The starting design is an antibody Fv directed at the DUF4258 domain-containing protein of Thiocapsa imhoffii. All structures and binding effects are computed, not measured.

Target: MRDCKIRPPFSLSCRRGADSLSRASEASGSGLAMDFILTDHANKRCLKRRIQVDWIRQALQHPARIESDAEDDSLVHVLYPVPERVFRILRVIYNETVDPVSIVTAYFDDEVTDL

Starting design: VH: QVQLQESGPGLVKPSQTLSLTCTVSGGSISSEDYDWSWIRQPPGKGLEWIGVILYLGNTKYSPSLKSRVSISWDTSKNQFSLKLSSVTPADTAVYYCARDNIEGEGVALDYWGQGTMVTVSS VL: QSALTQPPSVSGTPGQSVTISCAGANNDVGDLEYVSWYQQLPGTAPKLMIYKVSERPSGIPDRFSGSKSGNTASLTISGLQAEDEADYYCASLDDKDAVVFGTGTKLTVL

Here is the predicted structure of the unmutated complex.
């Protein structure tokens, strides 16, 4: 069972009323600045897939959907339709157990059709 | 030193499923540094990318083959596999597995298997 | 599917420089230097020669160089040698991140 969490700098990490609760990670520092770490591997994957850091920031600030990782309790998935890429769905995977949160990877998940 | 080796039947009948396995040695297929691809080359023709499995197990496929292709892995055996359904003689090709190094922006297939010829014929 | 356009063949004599072009129609050669180049000797698997437009993997001689201008990438082989006779392919990602190979160029060393 998972609890709804409200975490700065995210506006809201779950819907009210304990519906299918999702977790969002917390960025340390100011609620005005989305603090996260891109690991060297995450940065290389972003370059490989032409993913701008601003899109990761937007996904963390305004997730369209938040999911738990099926196998690793430390990982959170956020989905964000990127307007600059004709609303392709960006999936950002991050480790919520560290502060600032650590981006593990990101990619366009073209299999997602229900946002 | 990483080595890749394709294995599977060299002859497949039309309408059946082509099934190939790539065995990786000298490195882990679950390493976050690499993605794993299948590529094919019809006799006398150019290279055609089939698809990739990424280090968290998600896949991406060539649009022209997407409806017929599946790539999977077994990390405990250090293997990844290709299934191509409903084959025709047009699927006759040398099939390669290859490692895609994330250090290369875009695509950087830095190690390849030797290739295996698959003929689709009655 | 779309392919990057390469000349079907190029030729040169030992010691010359030759250039093989690779052109995309729909930004298949991206602005982030995504092009890689592969050499395929007869009867063998392709070998990575250049990645990131201009970077050489360890063990690749510096007479192989890559560049990009506009929508065209180029592989230049200086000091041409007989063992350079092979098929050459470029590759990059299309606008949906699928891998696209070039049509291939046969290099003949005269």
């Amino acid at each position: 069972m998972r609890d709804c969490k409200i975490r700065p700098p995210f506006s809201l990490s779950c819907r009210r009323g304990a519906d299918s609760l999702s977790r969002a990670s917390e960025a340390s520092g100011s609620g005005l600045a989305m603090d996260f770490i891109l690991t060297d591997h995450a940065n290389k994957r972003c370059l490989k897939r032409r993913i701008q850091v601003d899109w990761i920031r937007q996904a963390l600030q305004h997730p369209a959907r938040i999911e738990s990782d099926a196998e690793d309790d430390s990982l959170v998935h956020v989905l964000y339709p990127v307007p600059e890429r004709v609303f392709r769905i960006l999936r950002v995977i991050y480790n919520e157990t560290v502060d600032p949160v650590s981006i593990v990877t990101a990619y366009f998940d073209d299999e997602v059709t229900d946002l | 030193q990483v080595q890749l080796q394709e294995s599977g039947p060299g002859l497949v009948k039309p309408s059946q499923t082509l099934s190939l396995t790539c065995t990786v040695s000298g490195g882990s297929i679950s390493s976050e540094d690499y993605d794993w691809s299948w590529i094919r080359q019809p006799p006398g023709k150019g290279l055609e990318w089939i698809g990739v499995i990424l280090y968290l197990g998600n896949t991406k496929y060539s649009p022209s083959l997407k409806s017929r292709v599946s790539i999977s892995w077994d990390t405990s055996k250090n293997q990844f596999s290709l299934k191509l359904s409903s084959v025709t003689p047009a699927d006759t090709a040398v099939y390669y597995c290859a490692r895609d190094n994330i250090e290369g922006e875009g695509v950087a297939l830095d190690y390849w298997g030797q290739g295996t010829m698959v003929t689709v014929s009655s | 599917q779309s392919a990057l356009t390469q000349p079907p063949s190029v030729s040169g004599t030992p010691g010359q420089s030759v250039t093989i072009s690779c052109a995309g129609a729909n930004n298949d050669v991206g602005d982030l230097e995504y092009v890689s180049w592969y050499q395929q000797l007869p009867g063998t698997a392709p070998k990575l020669m250049i990645y990131k437009v201009s970077e050489r993997p360890s063990g690749i001689p510096d007479r192989f160089s890559g560049s990009k201008s506009g929508n065209t990438a180029s592989l230049t082989i200086s000091g041409l040698q007989a063992e350079d006779e092979a098929d050459y392919y470029c590759a990059s990602l299309d606008d949906k991140d699928a891998v696209v190979f070039g049509t291939g160029t046969k290099l003949t060393v005269l």

Binder residues carry H: (heavy chain) or L: (light chain), target residues have no prefix, and numbering is sequential along each chain. The template is the best design so far.

The heavy chain sits against a basic target helix. H:Ile102 packs against His41, Lys44, Arg45 and Lys48, while H:Asp35, H:Asp100 and H:Glu103 form salt bridges with Arg45, Lys48 and Lys44, respectively. The light chain reaches the loop residues Arg50 and Arg85 and the strand residue Arg88.

## Mutant 1

H:p.Val107Trp enlarges a CDR-H3 residue that grazes Lys48. When it is modeled, the complex is strongly destabilized. No reliable pose emerges, so contacts cannot explain the loss.

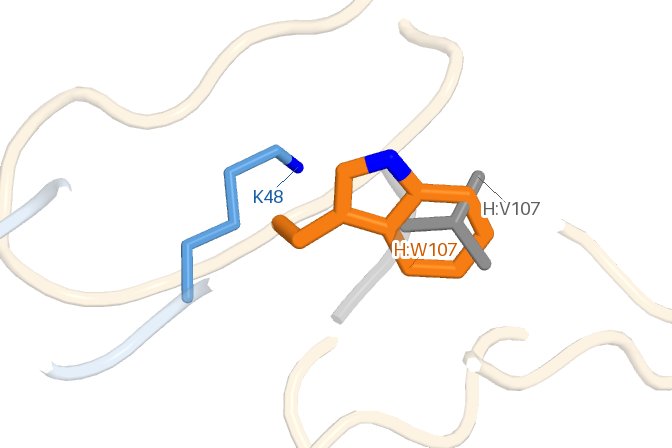
H:p.Val107Trp near Lys48, laid onto the template's pose, with the old side chain gray, the new one orange and the target blue. The close-ups each come from a single predicted structure, whose polar contacts are dashed; the description keeps to bonds found in a majority of the models.

## Mutant 2

H:p.Glu103Pro replaces the acid paired with Lys44, and L:p.Leu32Ile alters a CDR-L1 residue without steady target contact. Through these replacements, predicted affinity falls sharply. The pose is uncertain. Proline may distort CDR-H3, but neither replacement is isolated.

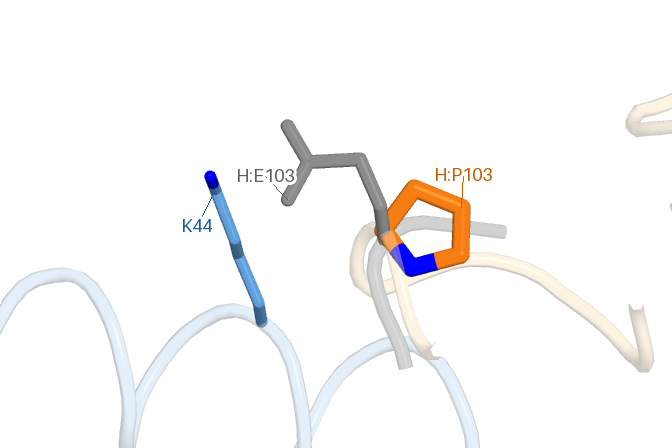
H:p.Glu103Pro beside Lys44.

## Mutant 3

H:p.Leu54Ile reshapes a CDR-H2 side chain that brushes Arg45 and Arg49. Should the binder carry it, affinity is expected to hold about steady, so the template stays. Isoleucine packs against Tyr107 and H:Leu56 meets Ile93, perhaps offsetting lost hydrogen bonds to the Leu47 and Lys48 backbone.

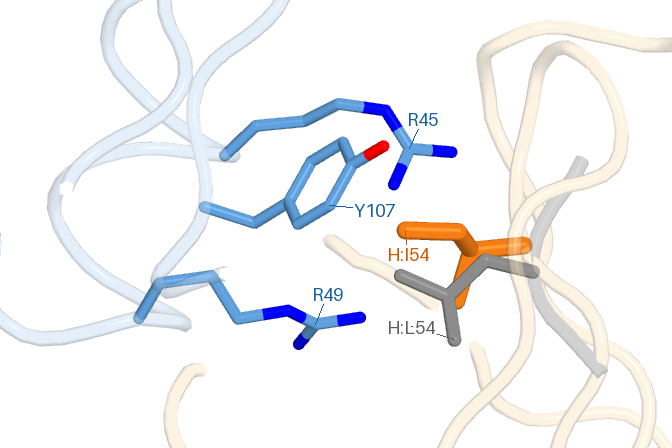
H:p.Leu54Ile with Arg45, Arg49 and Tyr107.

## Mutant 4

H:p.Leu54Glu puts an acid at the same position near Arg45 and Arg49. The bottom line is improved predicted binding, and this mutant becomes the template. Glutamate lies against Arg45 and forms salt bridges with both arginines. This charge pairing, unavailable to leucine or isoleucine, probably outweighs contacts lost at Leu47, Lys48 and Arg50.

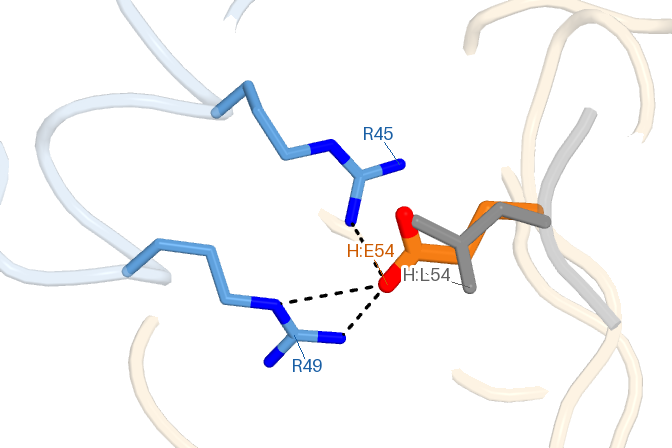
H:p.Leu54Glu with Arg45 and Arg49.

## Mutant 5

H:p.Asp100Ser replaces the acid paired with Lys48, and H:p.Ile102Leu alters the residue resting on Lys44, Arg45 and Lys48. Our model estimates that the pair greatly diminishes binding. Leucine keeps those neighbors, but serine only skims Lys48. The lost salt bridge or the altered branching may be responsible, despite new bridges from H:Asp35 to Lys48 and L:Asp31 to Arg50.

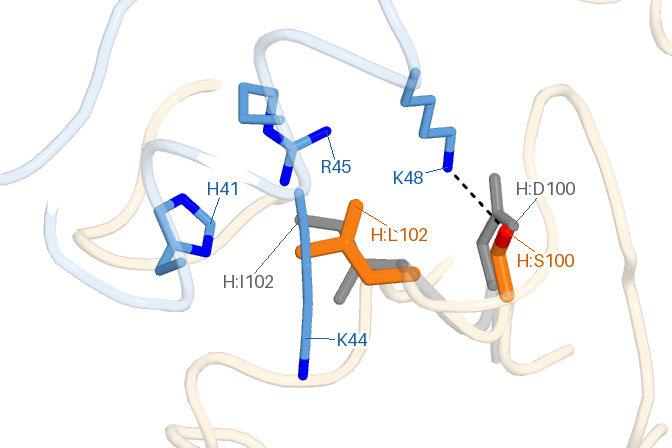
H:p.Ile102Leu and H:p.Asp100Ser with His41, Lys44, Arg45 and Lys48.

## Mutant 6

H:p.Ile102Phe places a ring where isoleucine meets Lys44, Arg45 and Lys48. Next to the template, this mutant is predicted to bind worse. Phenylalanine also reaches His41, but H:Glu103 no longer packs against Lys44, suggesting that the extra bulk unsettles the loop.

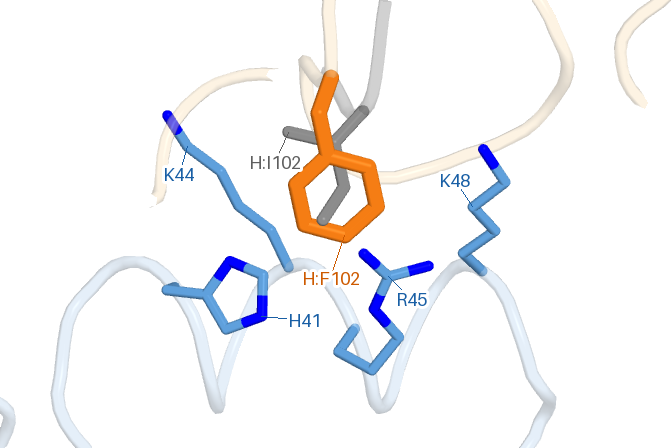
H:p.Ile102Phe with His41, Lys44, Arg45 and Lys48.

## Mutant 7

H:p.Val107Lys changes the valine grazing Lys48, and L:p.Asp31Asn neutralizes a CDR-L1 acid with no lasting contact. When both are modeled, the complex is markedly destabilized. The lysine just reaches Lys48 and the asparagine Arg50, while CDR-H3 packing against Lys44 and the H:Lys60 bridge to Asp110 disappear. Both replacements make the binder more positive, which probably suits this basic surface poorly.

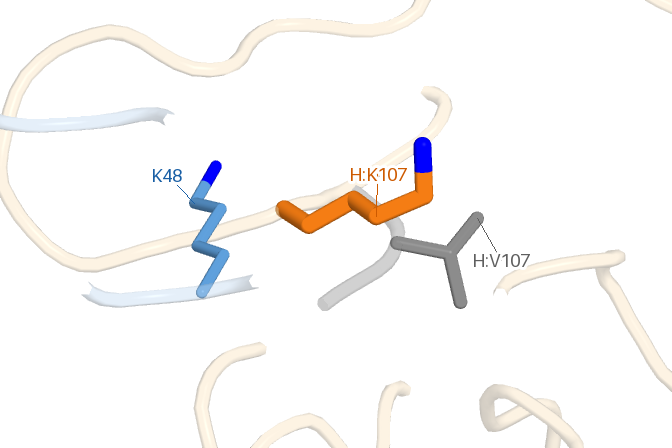
H:p.Val107Lys near Lys48, with the template laid onto the new pose.

## Mutant 8

H:p.Gly104Ile adds a side chain at a CDR-H3 position lacking steady contact. Through this replacement, predicted affinity rises, and the mutant becomes the template. The backbones of H:Ile104 and H:Asn101 now hydrogen-bond to Lys48, and H:Ile102 packs against His41. Being less flexible than glycine, isoleucine may act by steadying the loop.

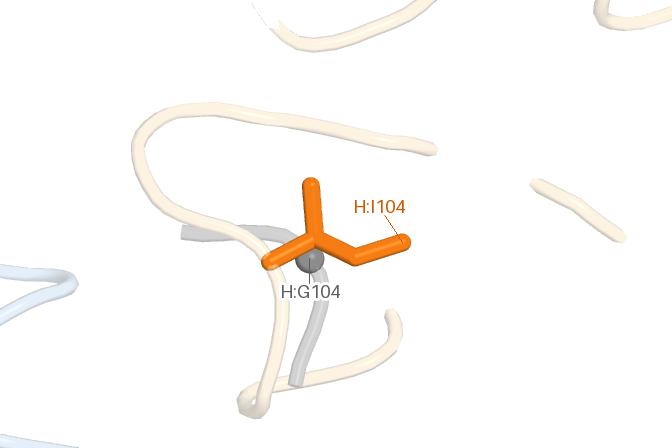
H:p.Gly104Ile, with no target residue close enough to draw.

## Mutant 9

H:p.Glu103Asp shortens the acid lying against Lys44, and L:p.Lys96Leu removes a CDR-L3 charge lying against Arg88. Should the binder carry both, affinity is expected to rise, and both enter the template. Each new residue keeps its partner, although L:Asp95 loses a backbone hydrogen bond to Arg88. Leucine may relieve repulsion from that arginine, but neither replacement can be credited alone.

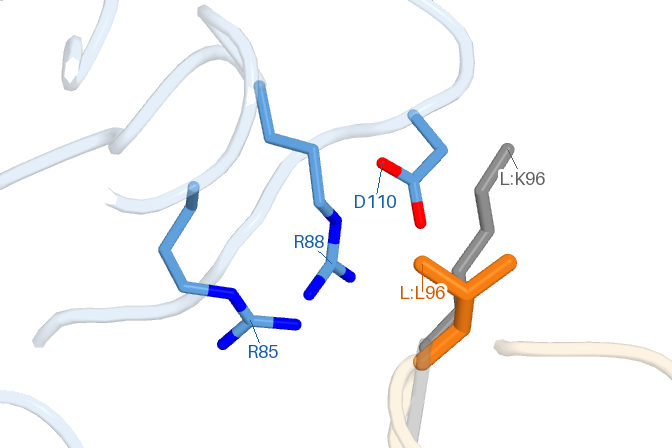
L:p.Lys96Leu with Arg85, Arg88 and Asp110.

## Mutant 10

H:p.Glu54Trp replaces the acid bridging Arg45 and Arg49, and H:p.Ile102Tyr the residue covering His41, Lys44 and Lys48. The net result is much poorer predicted binding. Tryptophan packs against Arg45 and Tyr107, and tyrosine hydrogen-bonds to Arg45. These and other gains apparently cannot offset the lost H:Glu54 salt bridges, the added bulk, or both.

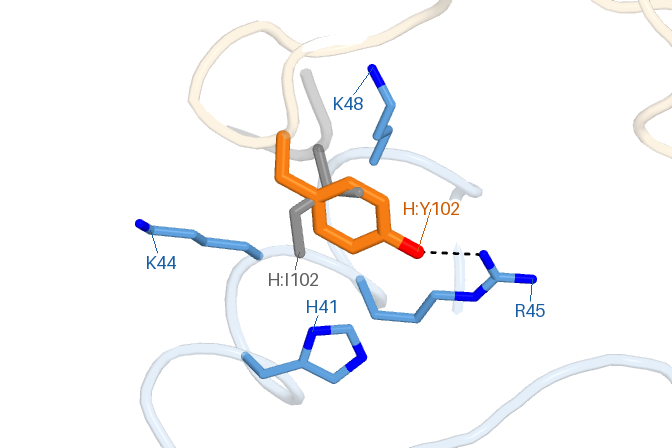
H:p.Ile102Tyr with His41, Lys44, Arg45 and Lys48.

## Mutant 11

H:p.Gly106Phe alters a CDR-H3 glycine whose backbone hydrogen-bonds to Lys48. Our model estimates that it severely diminishes binding. Phenylalanine makes only glancing contact with Lys48, and the hydrogen bond is gone, as are the H:Asp35 bridge to Arg49 and H:Glu54 packing against Arg45. A large side chain here probably shifts how the binder sits.

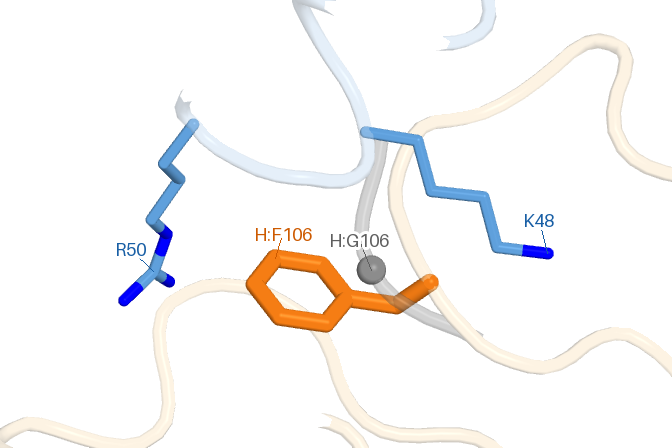
H:p.Gly106Phe with Lys48 and Arg50.

## Mutant 12

H:p.Leu56Glu charges a CDR-H2 position that lightly touches the strand residues Val104 and Thr105. Compared with the template, this mutant is predicted to bind worse. Glutamate pairs with Arg49, hydrogen-bonds to Thr105 and packs against Tyr107. However, H:Asp35 loses Arg49 and H:Glu54 stops packing against Arg45, so the new acid may compete with established ones.

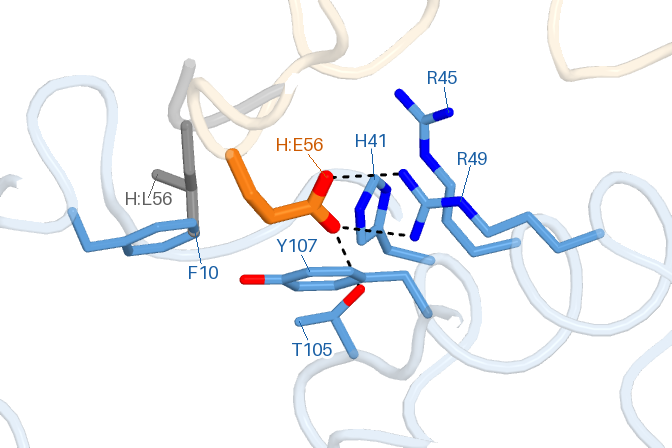
H:p.Leu56Glu near Arg45, Arg49, Thr105 and Tyr107, with the template laid onto the new pose.

## Mutant 13

H:p.Asp33Glu lengthens a CDR-H1 acid that scarcely reaches Lys44. When it is modeled, the complex is essentially unaffected, and the template is kept. Glutamate forms a salt bridge with Lys44, perhaps repaying only the cost of ordering and desolvating the longer side chain.

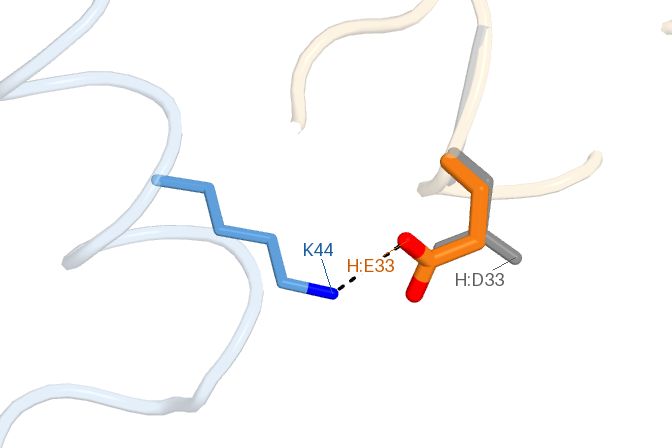
H:p.Asp33Glu beside Lys44.

## Mutant 14

H:p.Tyr55Asp exchanges a CDR-H2 ring resting on His41 for an acid. Through this replacement, predicted affinity falls. Aspartate bridges Arg45 and Arg49, but H:Asp35 loses Arg49, H:Glu54 its Arg45 packing and H:Glu32 its hydrogen bond to His41. These arginines seem already well served, so another acid may displace as much as it adds.

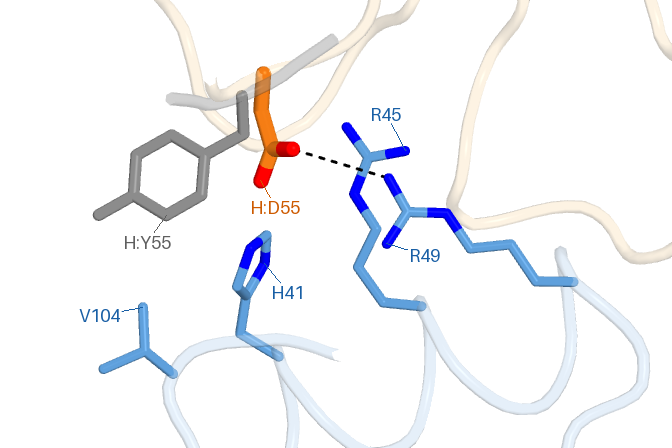
H:p.Tyr55Asp with His41, Arg45, Arg49 and Val104.

## Mutant 15

H:p.Ile102Glu introduces charge where isoleucine covers His41, Lys44 and Lys48. Should the binder carry it, affinity is expected to fall steeply. Glutamate touches His41 and pairs with Arg45 but no longer packs against either lysine. Their long aliphatic stems probably favor a compact nonpolar partner here.

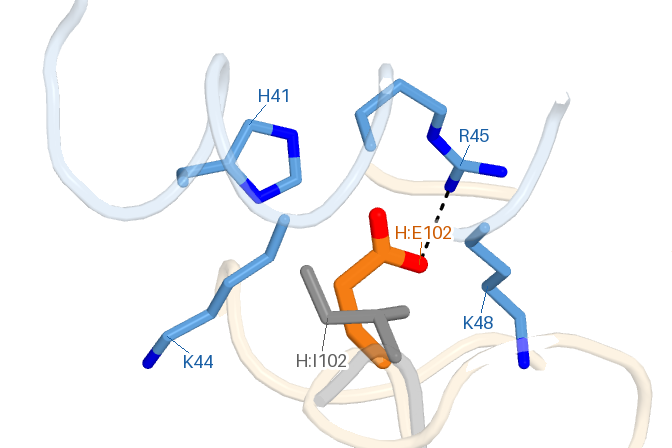
H:p.Ile102Glu with His41, Lys44, Arg45 and Lys48.

## Mutant 16

H:p.Asp103Gly removes a side chain lying against Lys44, and H:p.Gly106Arg replaces the glycine hydrogen-bonded to Lys48. The bottom line is far poorer predicted binding. The new glycine hardly contacts Lys44. Arginine retains hydrogen bonding to Lys48 but presses against Arg50, which loses its bonds to L:Asp94 and L:Asp97. Bulk and like-charge repulsion are plausible causes, though the replacements are not separated.

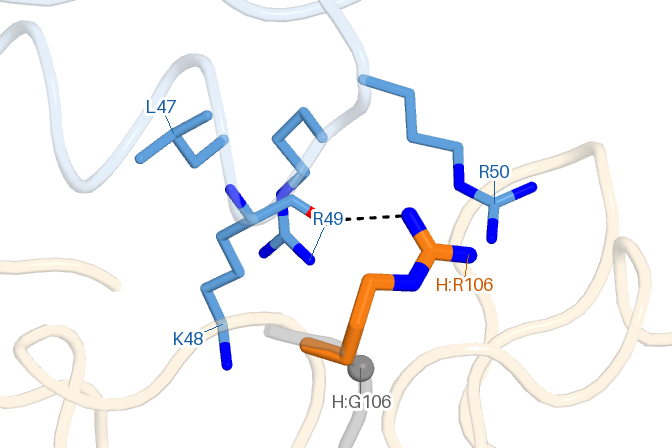
H:p.Gly106Arg with Leu47, Lys48, Arg49 and Arg50.

## Mutant 17

H:p.Leu56Ile moves the branch point of the side chain skimming Val104 and Thr105. Our model estimates that it diminishes binding. Isoleucine brushes Ile93 and Tyr107 instead, and H:Glu54 loses its Arg45 packing. Salt bridges to Lys44 and Arg88 appear elsewhere, so the contacts do not clearly explain the decline.

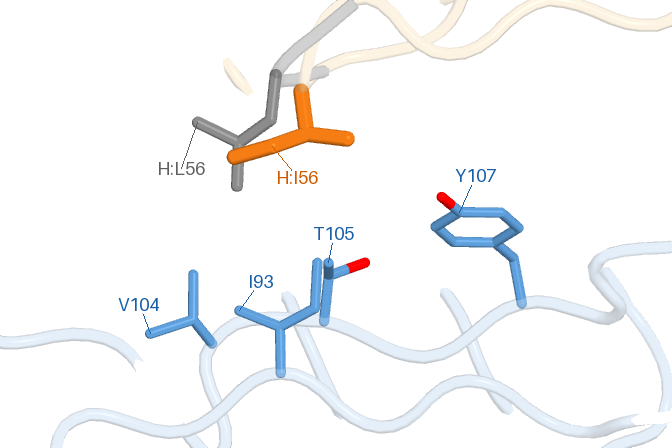
H:p.Leu56Ile with Ile93, Val104, Thr105 and Tyr107.

## The resulting design

The best design is mutant 9, which carries H:p.Leu54Glu, H:p.Glu103Asp, H:p.Gly104Ile and L:p.Lys96Leu. It is predicted to bind far better than the starting design, and its interface is modeled with confidence.

Final design: VH: QVQLQESGPGLVKPSQTLSLTCTVSGGSISSEDYDWSWIRQPPGKGLEWIGVIEYLGNTKYSPSLKSRVSISWDTSKNQFSLKLSSVTPADTAVYYCARDNIDIEGVALDYWGQGTMVTVSS VL: QSALTQPPSVSGTPGQSVTISCAGANNDVGDLEYVSWYQQLPGTAPKLMIYKVSERPSGIPDRFSGSKSGNTASLTISGLQAEDEADYYCASLDDLDAVVFGTGTKLTVL

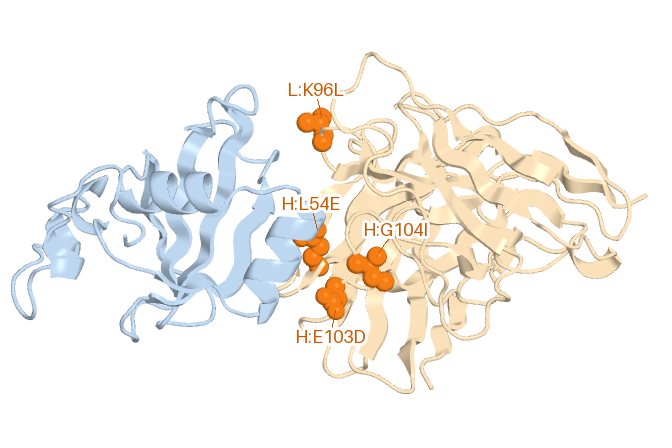
The whole final complex, with the target pale blue, the binder pale orange and side chains that differ from the start as orange spheres.

The predictions favor well-placed acids facing this target's basic helix and adjoining loop: H:Asp35 and H:Glu54 for Arg45 and Arg49, H:Asp100 for Lys48, and L:Glu33 and L:Asp97 for Arg50. Among these charges, they favor compact, nonpolar H:Ile102 against the helix, aromatic H:Tyr55 against His41, and H:Leu56 over glutamate or isoleucine. H:Ile104 and the small H:Gly106 suit a CDR-H3 backbone that holds Lys48, while H:Asp103 at Lys44 and uncharged L:Leu96 at Arg88 are favored as a pair.

The predictions disfavor bulky replacements of H:Gly106 or H:Val107, a ring or acid in place of H:Ile102, further acids crowding Arg45 and Arg49, and probably added positive charge. A new salt bridge is not enough by itself, and the favored design pairs its charges while preserving the packing along the helix.